A tryptophan lies on one of the β-strands of the target, a DUF1579 domain-containing protein from Bacteroides, where the CDR1 and CDR3 loops of the starting nanobody both reach it. The rest of the site is mostly strand, rich in aromatic side chains, with charged residues on the adjoining loops. All structures and binding outcomes here are computed from models of the complex, not measured.

Target sequence: MKNLFLSTMIILSMLLGTSEMRAQTTEAQLNQVELLKQYFGTWKSDYKDTTYVFVMTAYGKGMQVNFKASTKGKVIWQCKQVWGYDKESDKILGMLLNRASSSTSFYVSWFISKNVNETIEYVVRNDGKLEKTNSQWKEDFKSRDMFIQSHMINNKTVSMRTFMRVK

Starting nanobody: QVQLQESGGGLVQPGGSLRLSCTASESISSLLRVGWYRQISGKERELVARIYSIDGDTDYSDSVKGRFTITRDNTKNTVYLQMNSLKRGDTAVYYCNALQMISFSPIEIWGQGTQVTVSS

Predicted starting complex, target first:
Amino acid sequence: MKNLFLSTMIILSMLLGTSEMRAQTTEAQLNQVELLKQYFGTWKSDYKDTTYVFVMTAYGKGMQVNFKASTKGKVIWQCKQVWGYDKESDKILGMLLNRASSSTSFYVSWFISKNVNETIEYVVRNDGKLEKTNSQWKEDFKSRDMFIQSHMINNKTVSMRTFMRVK
Amino acid sequence: QVQLQESGGGLVQPGGSLRLSCTASESISSLLRVGWYRQISGKERELVARIYSIDGDTDYSDSVKGRFTITRDNTKNTVYLQMNSLKRGDTAVYYCNALQMISFSPIEIWGQGTQVTVSS
């Protein structure tokens, strides 16, 4: 009796999942791997005496990123990031390692339109499970050579930067 | 994100001294840089002094070199500006400023400011 009910619920759940998947595929779908290519290259943002540089390089269906902040030619902060496409979720999964911190975060990122990417952040709990933070990012490609990065904490914008491609 | 609280402003005679304090709500060793800007009436904010967390290096504006000293105390989460040999031209609102990197987003944080008045 118990095993029969469990089997029935699993089958029903799979049918409902395929129905939701089919409805999504009949609408215009965003190719996350193709759209990610908009990031590839070197991007620069200057703010006062500090320069922020992303170097974003293709790696498989994902990318690797080097990011530096420099003041008067001196690197004052840097990190490395890796981003990979996950077929099962149709999302871009990321991780960031900064040079000066023992903290590590994980990210889920996806394009919500052809020009706009959204990112959410997770941290690892004591029990090893992921917990979503209150941070969100949005990156809006205004052209092939320009995106605006916004960082929100509790739905309030705390940073906005314009990045220009360096060719 | 970090919050900054200034203190130590006031009225002082020319040639006098003051020490400003800026206390951070988070560890100052996790901020990329912390410093002081000032706004002289009718002018834009200008850098006074700042200290970098990566190596403790400092920057001073030419107008304060040799008279002002920036230091930090990580145990108190506080950055100090010791202001000696004060001049009437140092009269301004002094603001604490920090650059905080949250993941890959730089966030500039300002305190509310403290008035320094140099007059006889």

Numbering runs sequentially along each chain, not by an antibody scheme. Each step mutates the best design so far, and its mutations carry forward only where stated.

## Step 1: P106N

The binder's P106, in CDR3, rests against target Y52 and R161, and its backbone hydrogen-bonds to target S159 and R161. The P106N variant, modelled in complex with the target, is seemingly a weaker binder. Asparagine keeps target Y52 and S159 but loses R161, while binder S105 gains a hydrogen bond to target H151. Proline's rigid, nonpolar ring may suit this spot better than a flexible amide.

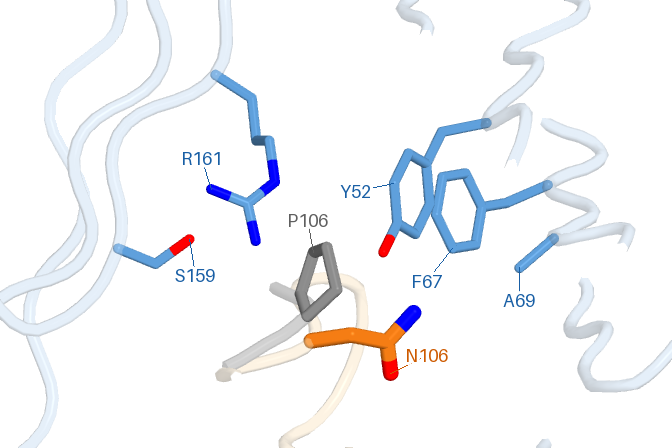
P106N near target Y52, S159 and R161, with the old side chain gray, the new one orange and target residues blue. Each close-up shows one of several predicted models, with close polar atoms joined by dashes; the discussion ignores those that don't recur across predictions.

## Step 2: L32I

In the binder's CDR1, L32 leans on target W77. It seems from the models that the L32I variant binds more strongly than the best design so far, and it is kept. Isoleucine reaches target I76 as well as W77, and binder Y52 picks up target T71. Fuller coverage of this hydrophobic patch probably helps.

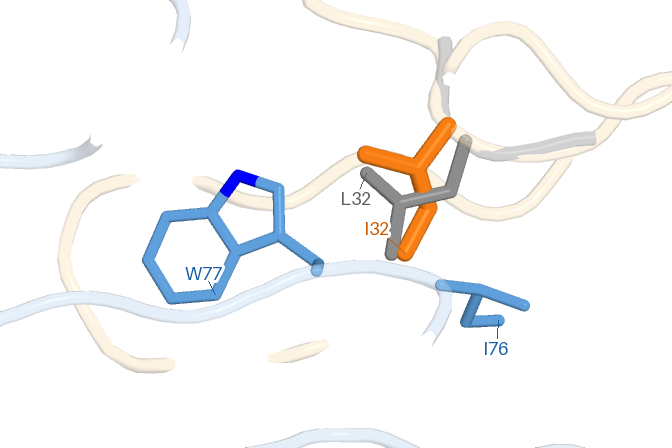
L32I beside target I76 and W77.

## Step 3: P106I

Binder P106 still lies against target Y52 and R161, with a backbone hydrogen bond to S159. If you make P106I, predicted binding goes down. The side chain trades target R161 for F67, and the backbone bond moves to R161. These contacts do not clearly explain the drop, though losing proline's constraint on the loop could.

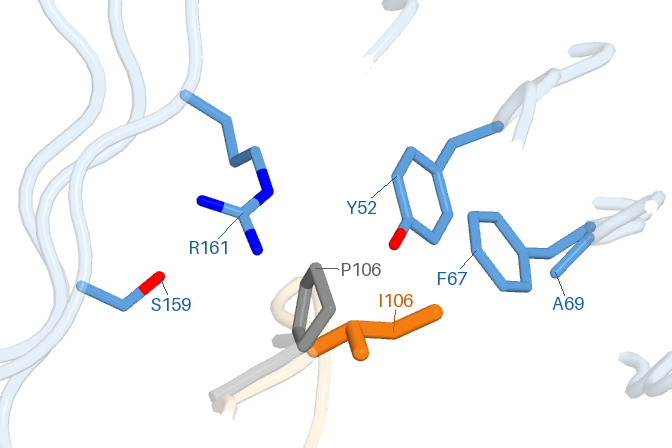
P106I among target Y52, F67, S159 and R161.

## Step 4: Y52M/D59G/F104W

In CDR2, binder Y52 covers target T71 and I76, and binder D59 grazes target K72. In CDR3, F104 sits among target F54, F67, L96, W137 and Q149. The modelled variant appears to be a far weaker binder. It cannot be placed reliably on the target, so there are no new contacts to interpret, and no single mutation can be blamed.

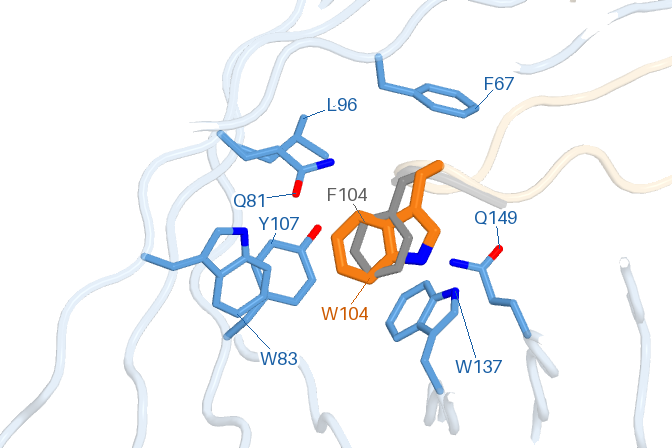
F104W with target F67, L96, W137 and Q149.

## Step 5: R33Y/I54R/M101S

Binder R33 forms a salt bridge with target D49 and hydrogen bonds with T50 and T71. Binder I54 touches target I76, and binder M101 meets target F67 and W77. This variant is predicted to bind less strongly than the best design so far. The tyrosine swaps those polar bonds for contact with target I76, the serine loses target F67, and the new arginine lands near target R99. Charge repulsion and reduced hydrophobic contact are both plausible causes.

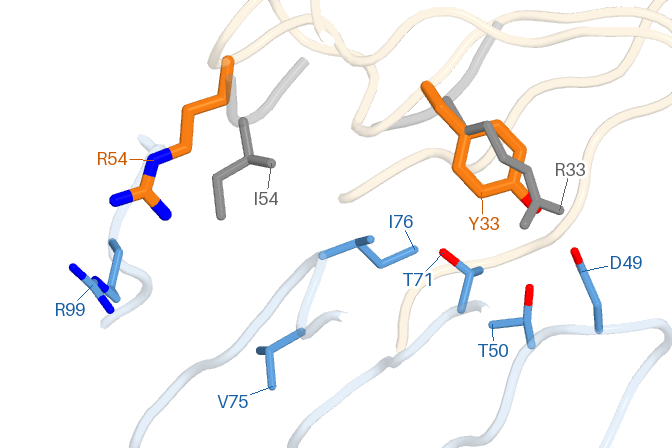
R33Y/I54R near target D49, T71, I76 and R99.

## Step 6: R50Q/Y52M/I107D

Binder R50 pairs with target D49, close to the like charge of target K72. Binder Y52 lies on target T71 and I76, and binder I107 on target V158. With these mutations, computed binding falls. Glutamine only brushes target D49, methionine loses target I76, and aspartate leaves V158 to hydrogen-bond with target H151 and S159. The new bonds apparently do not repay the lost salt bridge and nonpolar contact.

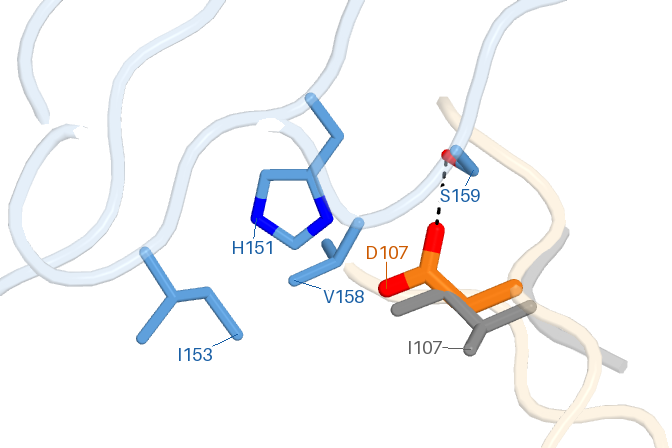
I107D beside target H151, I153, V158 and S159.

## Step 7: R33V

Binder R33, which bonds to target D49, T50 and T71, now changes alone. Modelled with the target, the R33V variant is seemingly no different as a binder. Valine gives up all those bonds and just skims target I76. The arginine's bonds may be worth little more than the cost of desolvating and ordering its long side chain.

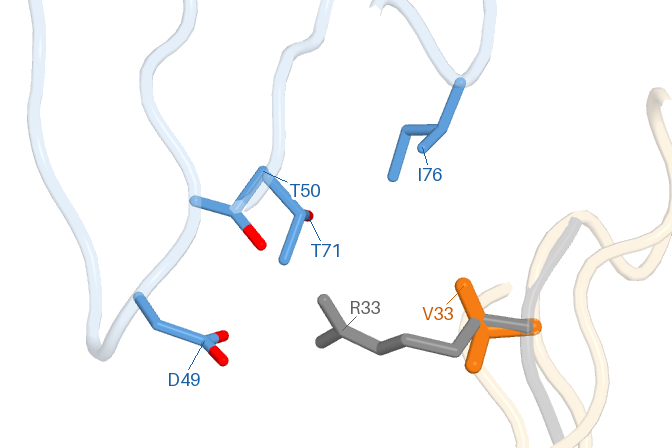
R33V near target D49, T50, T71 and I76.

## Step 8: S103G/F104R

Binder S103 hydrogen-bonds to target Y107 and E121 and contacts W137, while binder F104 nestles among target F54, F67, L96, W137 and Q149. The prediction is that S103G/F104R binds more strongly than the best design so far, so both mutations are kept.

Glycine makes only glancing contact. Arginine lies along target W83, Y107, T119 and W137 and forms a salt bridge with target E139. Aromatic rings beside a carboxylate suit a guanidinium group, and glycine may give it room to get there, but neither mutation is tested alone.

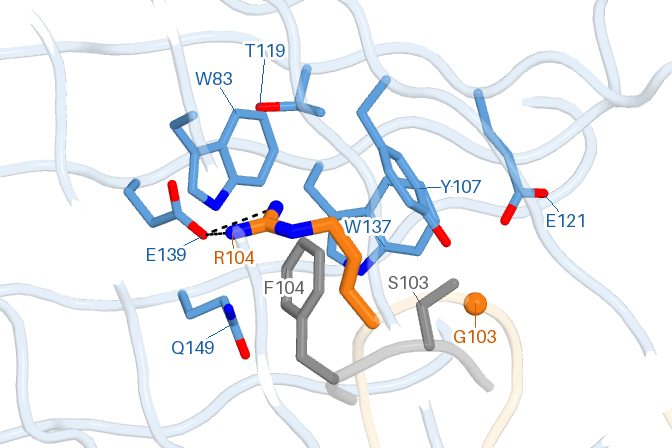
S103G/F104R among target W83, Y107, E121, W137 and E139.

## Step 9: Y52G

The binder's Y52 now rests on target I76. If you make Y52G, binding is expected to drop. Glycine holds no lasting contact, although binder I54 gains target W77. The likely cost is the loss of the ring that helped cover target I76.

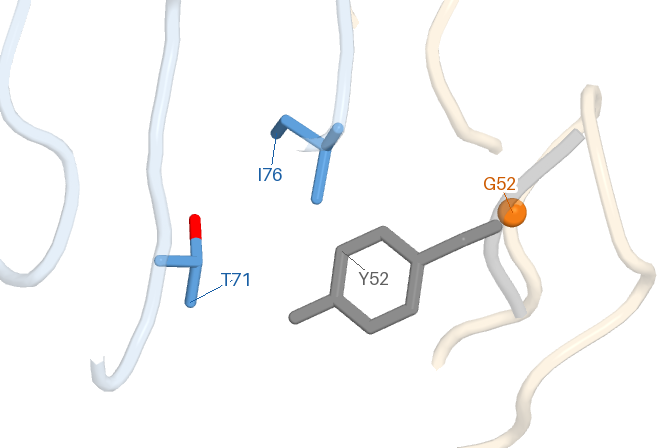
Binder Y52G beside target T71 and I76.

## Step 10: I54V/P106I

Binder I54 contacts target I76, and binder P106 sits against target Y52 and F67, its backbone bonded to R161. In the modelled complex, this variant looks no different as a binder. Valine only grazes target V75 and I76, while isoleucine keeps proline's partners and adds target W77. P106I alone was unfavorable in step 3, so either the altered CDR3 accommodates it or I54V offsets it.

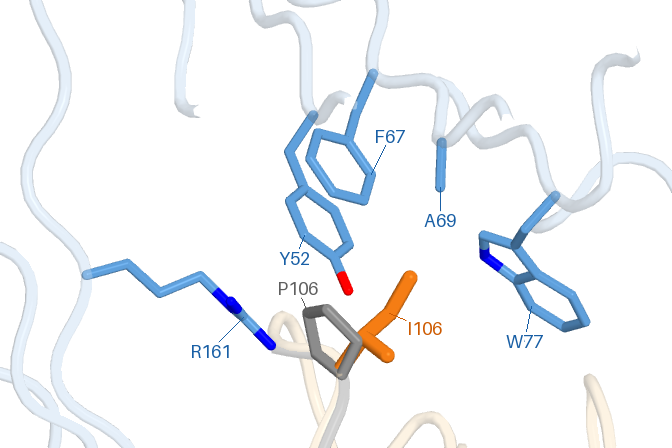
P106I among target Y52, F67, W77 and R161.

## Step 11: I32V/D57H

Binder I32 spans target I76 and W77, and binder D57 forms a salt bridge with target K74. It seems from the models that I32V/D57H binds about as strongly as the best design so far. Valine retains both partners, and histidine lies against target K74 without the salt bridge. Binder D59 also loses its bridge to target K72, suggesting that these charge pairs are replaceable.

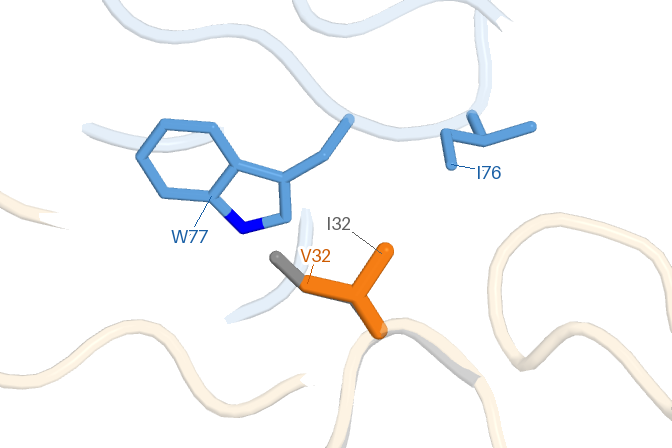
I32V beside target I76 and W77.

## Step 12: I54D/D59V

Binder I54 leans on target I76, and binder D59 pairs with target K72. Make I54D/D59V and predicted binding falls steeply. Neither new residue keeps a stable contact. Since the bridge to target K72 vanished in step 11 without a net penalty, placing a charge by the hydrophobic I76 is the likelier cause, though this step cannot separate the two.

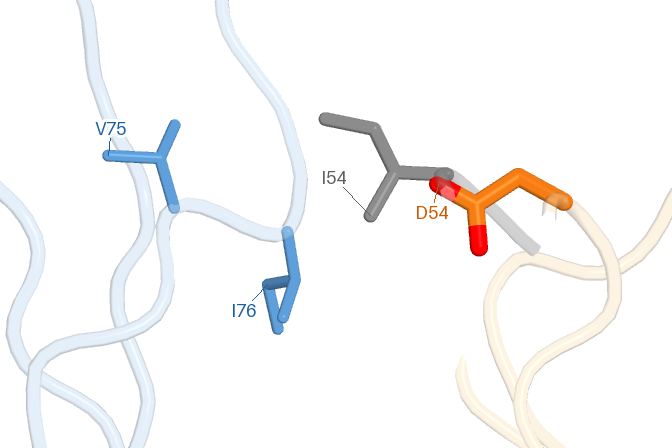
I54D near target V75 and I76.

## Step 13: M101F/G103F

Binder M101 meets target F67 and W77, while binder G103 lightly brushes target L96, Y107, E121 and W137. Modelled in complex, this variant is seemingly a much weaker binder. Both rings find extensive contact, binder F103 taking up target W83, Y107, W137 and E139, the partners of binder R104. The nanobody shifts, losing polar bonds from its R33 and D59. The added bulk probably displaces a better arrangement.

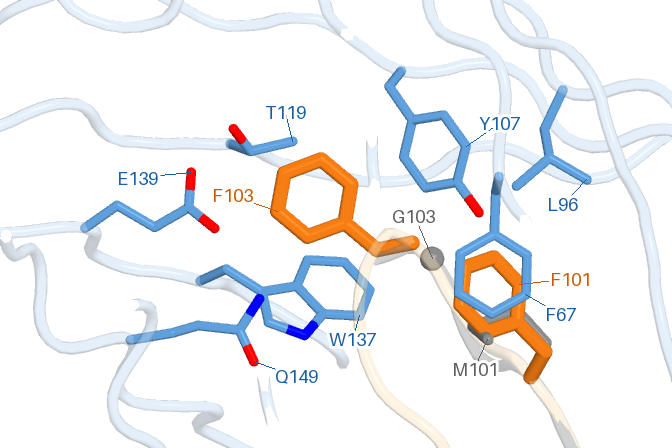
M101F/G103F near target F67, Y107, W137 and E139, with the old binder laid onto the new pose.

## Step 14: I32L/R33T/I54V

Binder I32 touches target I76 and W77, binder R33 hydrogen-bonds to target T50 and T71, and binder I54 touches target I76. This variant is predicted to bind more strongly than the best design so far, and all three mutations are kept.

Leucine and valine preserve their predecessors' contacts, and threonine just reaches target I76. Binder Y52 and D55 now settle against target K74, and binder D59 against K72. Smaller side chains may let CDR2 sit closer. Earlier steps favored isoleucine at 32 and showed no gain from shortening 33 alone, so the benefit may depend on the combination.

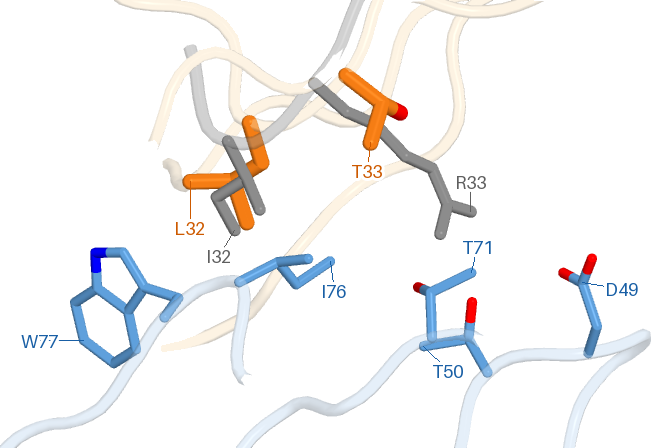
I32L/R33T near target T50, T71, I76 and W77.

## Step 15: Y52D/G103D/P106R

Binder Y52 covers target T71, K74 and I76, and binder G103 skims the area around target W137. Binder P106 meets target Y52, F67 and R161. If you make these mutations, predicted binding drops sharply. The nanobody adopts a different pose, with its D52 out of steady contact, its D103 hydrogen-bonded to target Q81 and Q149, and its R106 paired with target E121. Charges likely fit poorly on the largely nonpolar surfaces these positions faced.

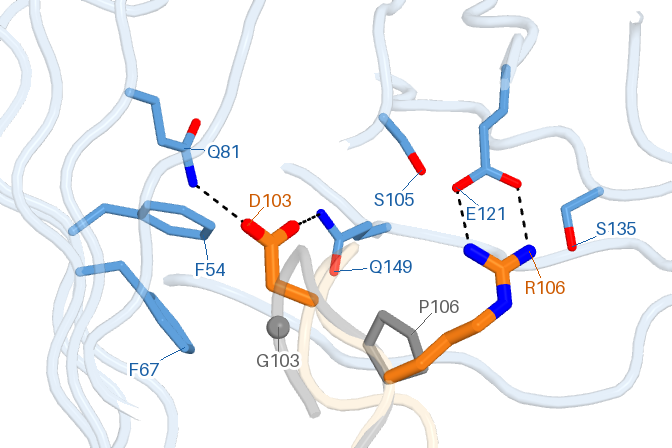
G103D/P106R near target F54, F67, Q81, E121 and Q149, with the old binder superposed on the new pose.

## Step 16: D55H/R104Y/S105D

Binder D55 and R104 form salt bridges with target K74 and E139 respectively, and binder S105 hydrogen-bonds to target W137 and H151. The modelled variant is apparently a far weaker binder. Histidine loses touch with the target, and tyrosine keeps the aromatic neighbors but not the bridge to target E139. Aspartate retains serine's bonds and adds a bridge to target R161. The lost charge pairs may outweigh that gain, or the aspartate may be costly to bury.

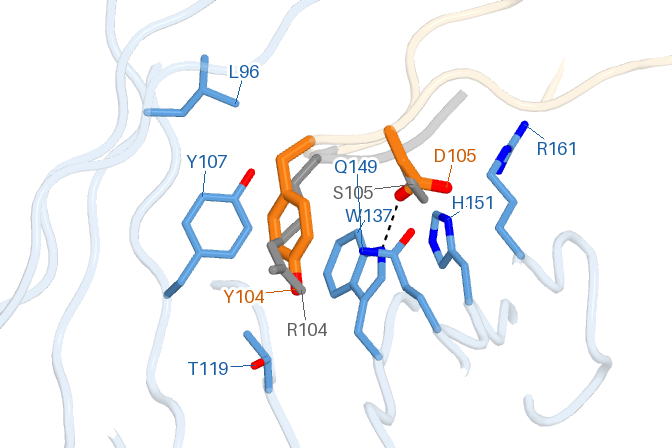
R104Y/S105D among target Y107, W137, H151 and R161.

## Step 17: G103F/S105F/I107F

Binder G103 makes only light contact near target W137, binder S105 bonds to target W137 and H151, and binder I107 rests on target H151 and V158. The models suggest that this variant binds far less strongly than the best design so far. Binder F103 again lies among target W83, Y107 and W137. Binder F105 trades hydrogen bonds for contact with target Q149, R161 and F163, and binder F107 keeps only target V158. Crowding is a likely reason, as in step 13, although G103F is never isolated.

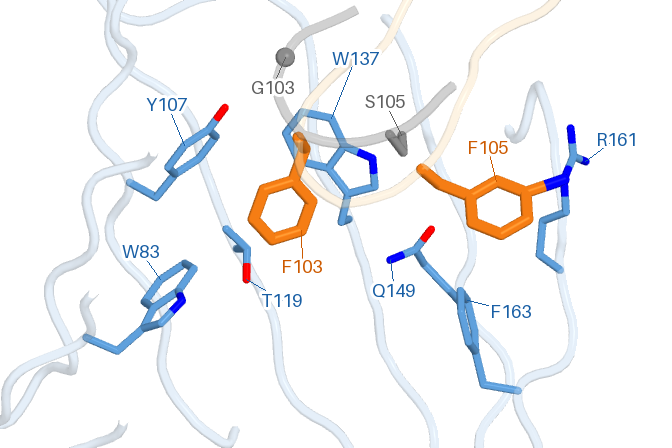
G103F/S105F among target W83, Y107, W137, R161 and F163.

## The resulting design

The best design overall comes from step 14 and is predicted to bind far more strongly than the start. It carries R33T/I54V/S103G/F104R, with position 32 back at its original leucine.

Final nanobody: QVQLQESGGGLVQPGGSLRLSCTASESISSLLTVGWYRQISGKERELVARIYSVDGDTDYSDSVKGRFTITRDNTKNTVYLQMNSLKRGDTAVYYCNALQMIGRSPIEIWGQGTQVTVSS

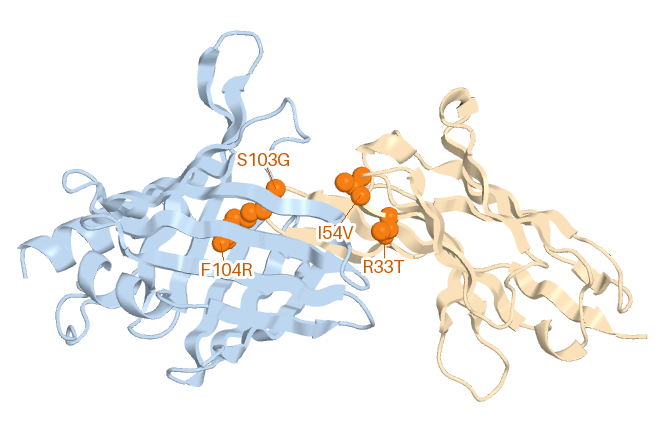
The whole final complex, with the target pale blue, the binder pale orange and side chains that differ from the start as orange spheres.

In CDR3, the predictions favor glycine at 103 together with arginine at 104, which lies among target W83, Y107 and W137 and pairs with E139. The best design supports these with a small hydrogen-bonding serine at 105, proline at 106 against target Y52 and F67, and nonaromatic hydrophobic residues at 101, 102 and 107.

Over target I76 and W77, the predictions favor aliphatic side chains at binder 32 and 54 and tyrosine at 52, while 33 can be small. Binder R50, D55, D57, D59 and E108 complement target D49, K74, K72 and K48, although the bridges from 57 and 59 appear dispensable.

The predictions argue against stripping the side chain from binder 52 or putting asparagine at 106. On the less direct evidence of combined mutations, they also disfavor charges facing target I76, loss of the salt bridge to target E139, and extra aromatic bulk in CDR3, especially at 103.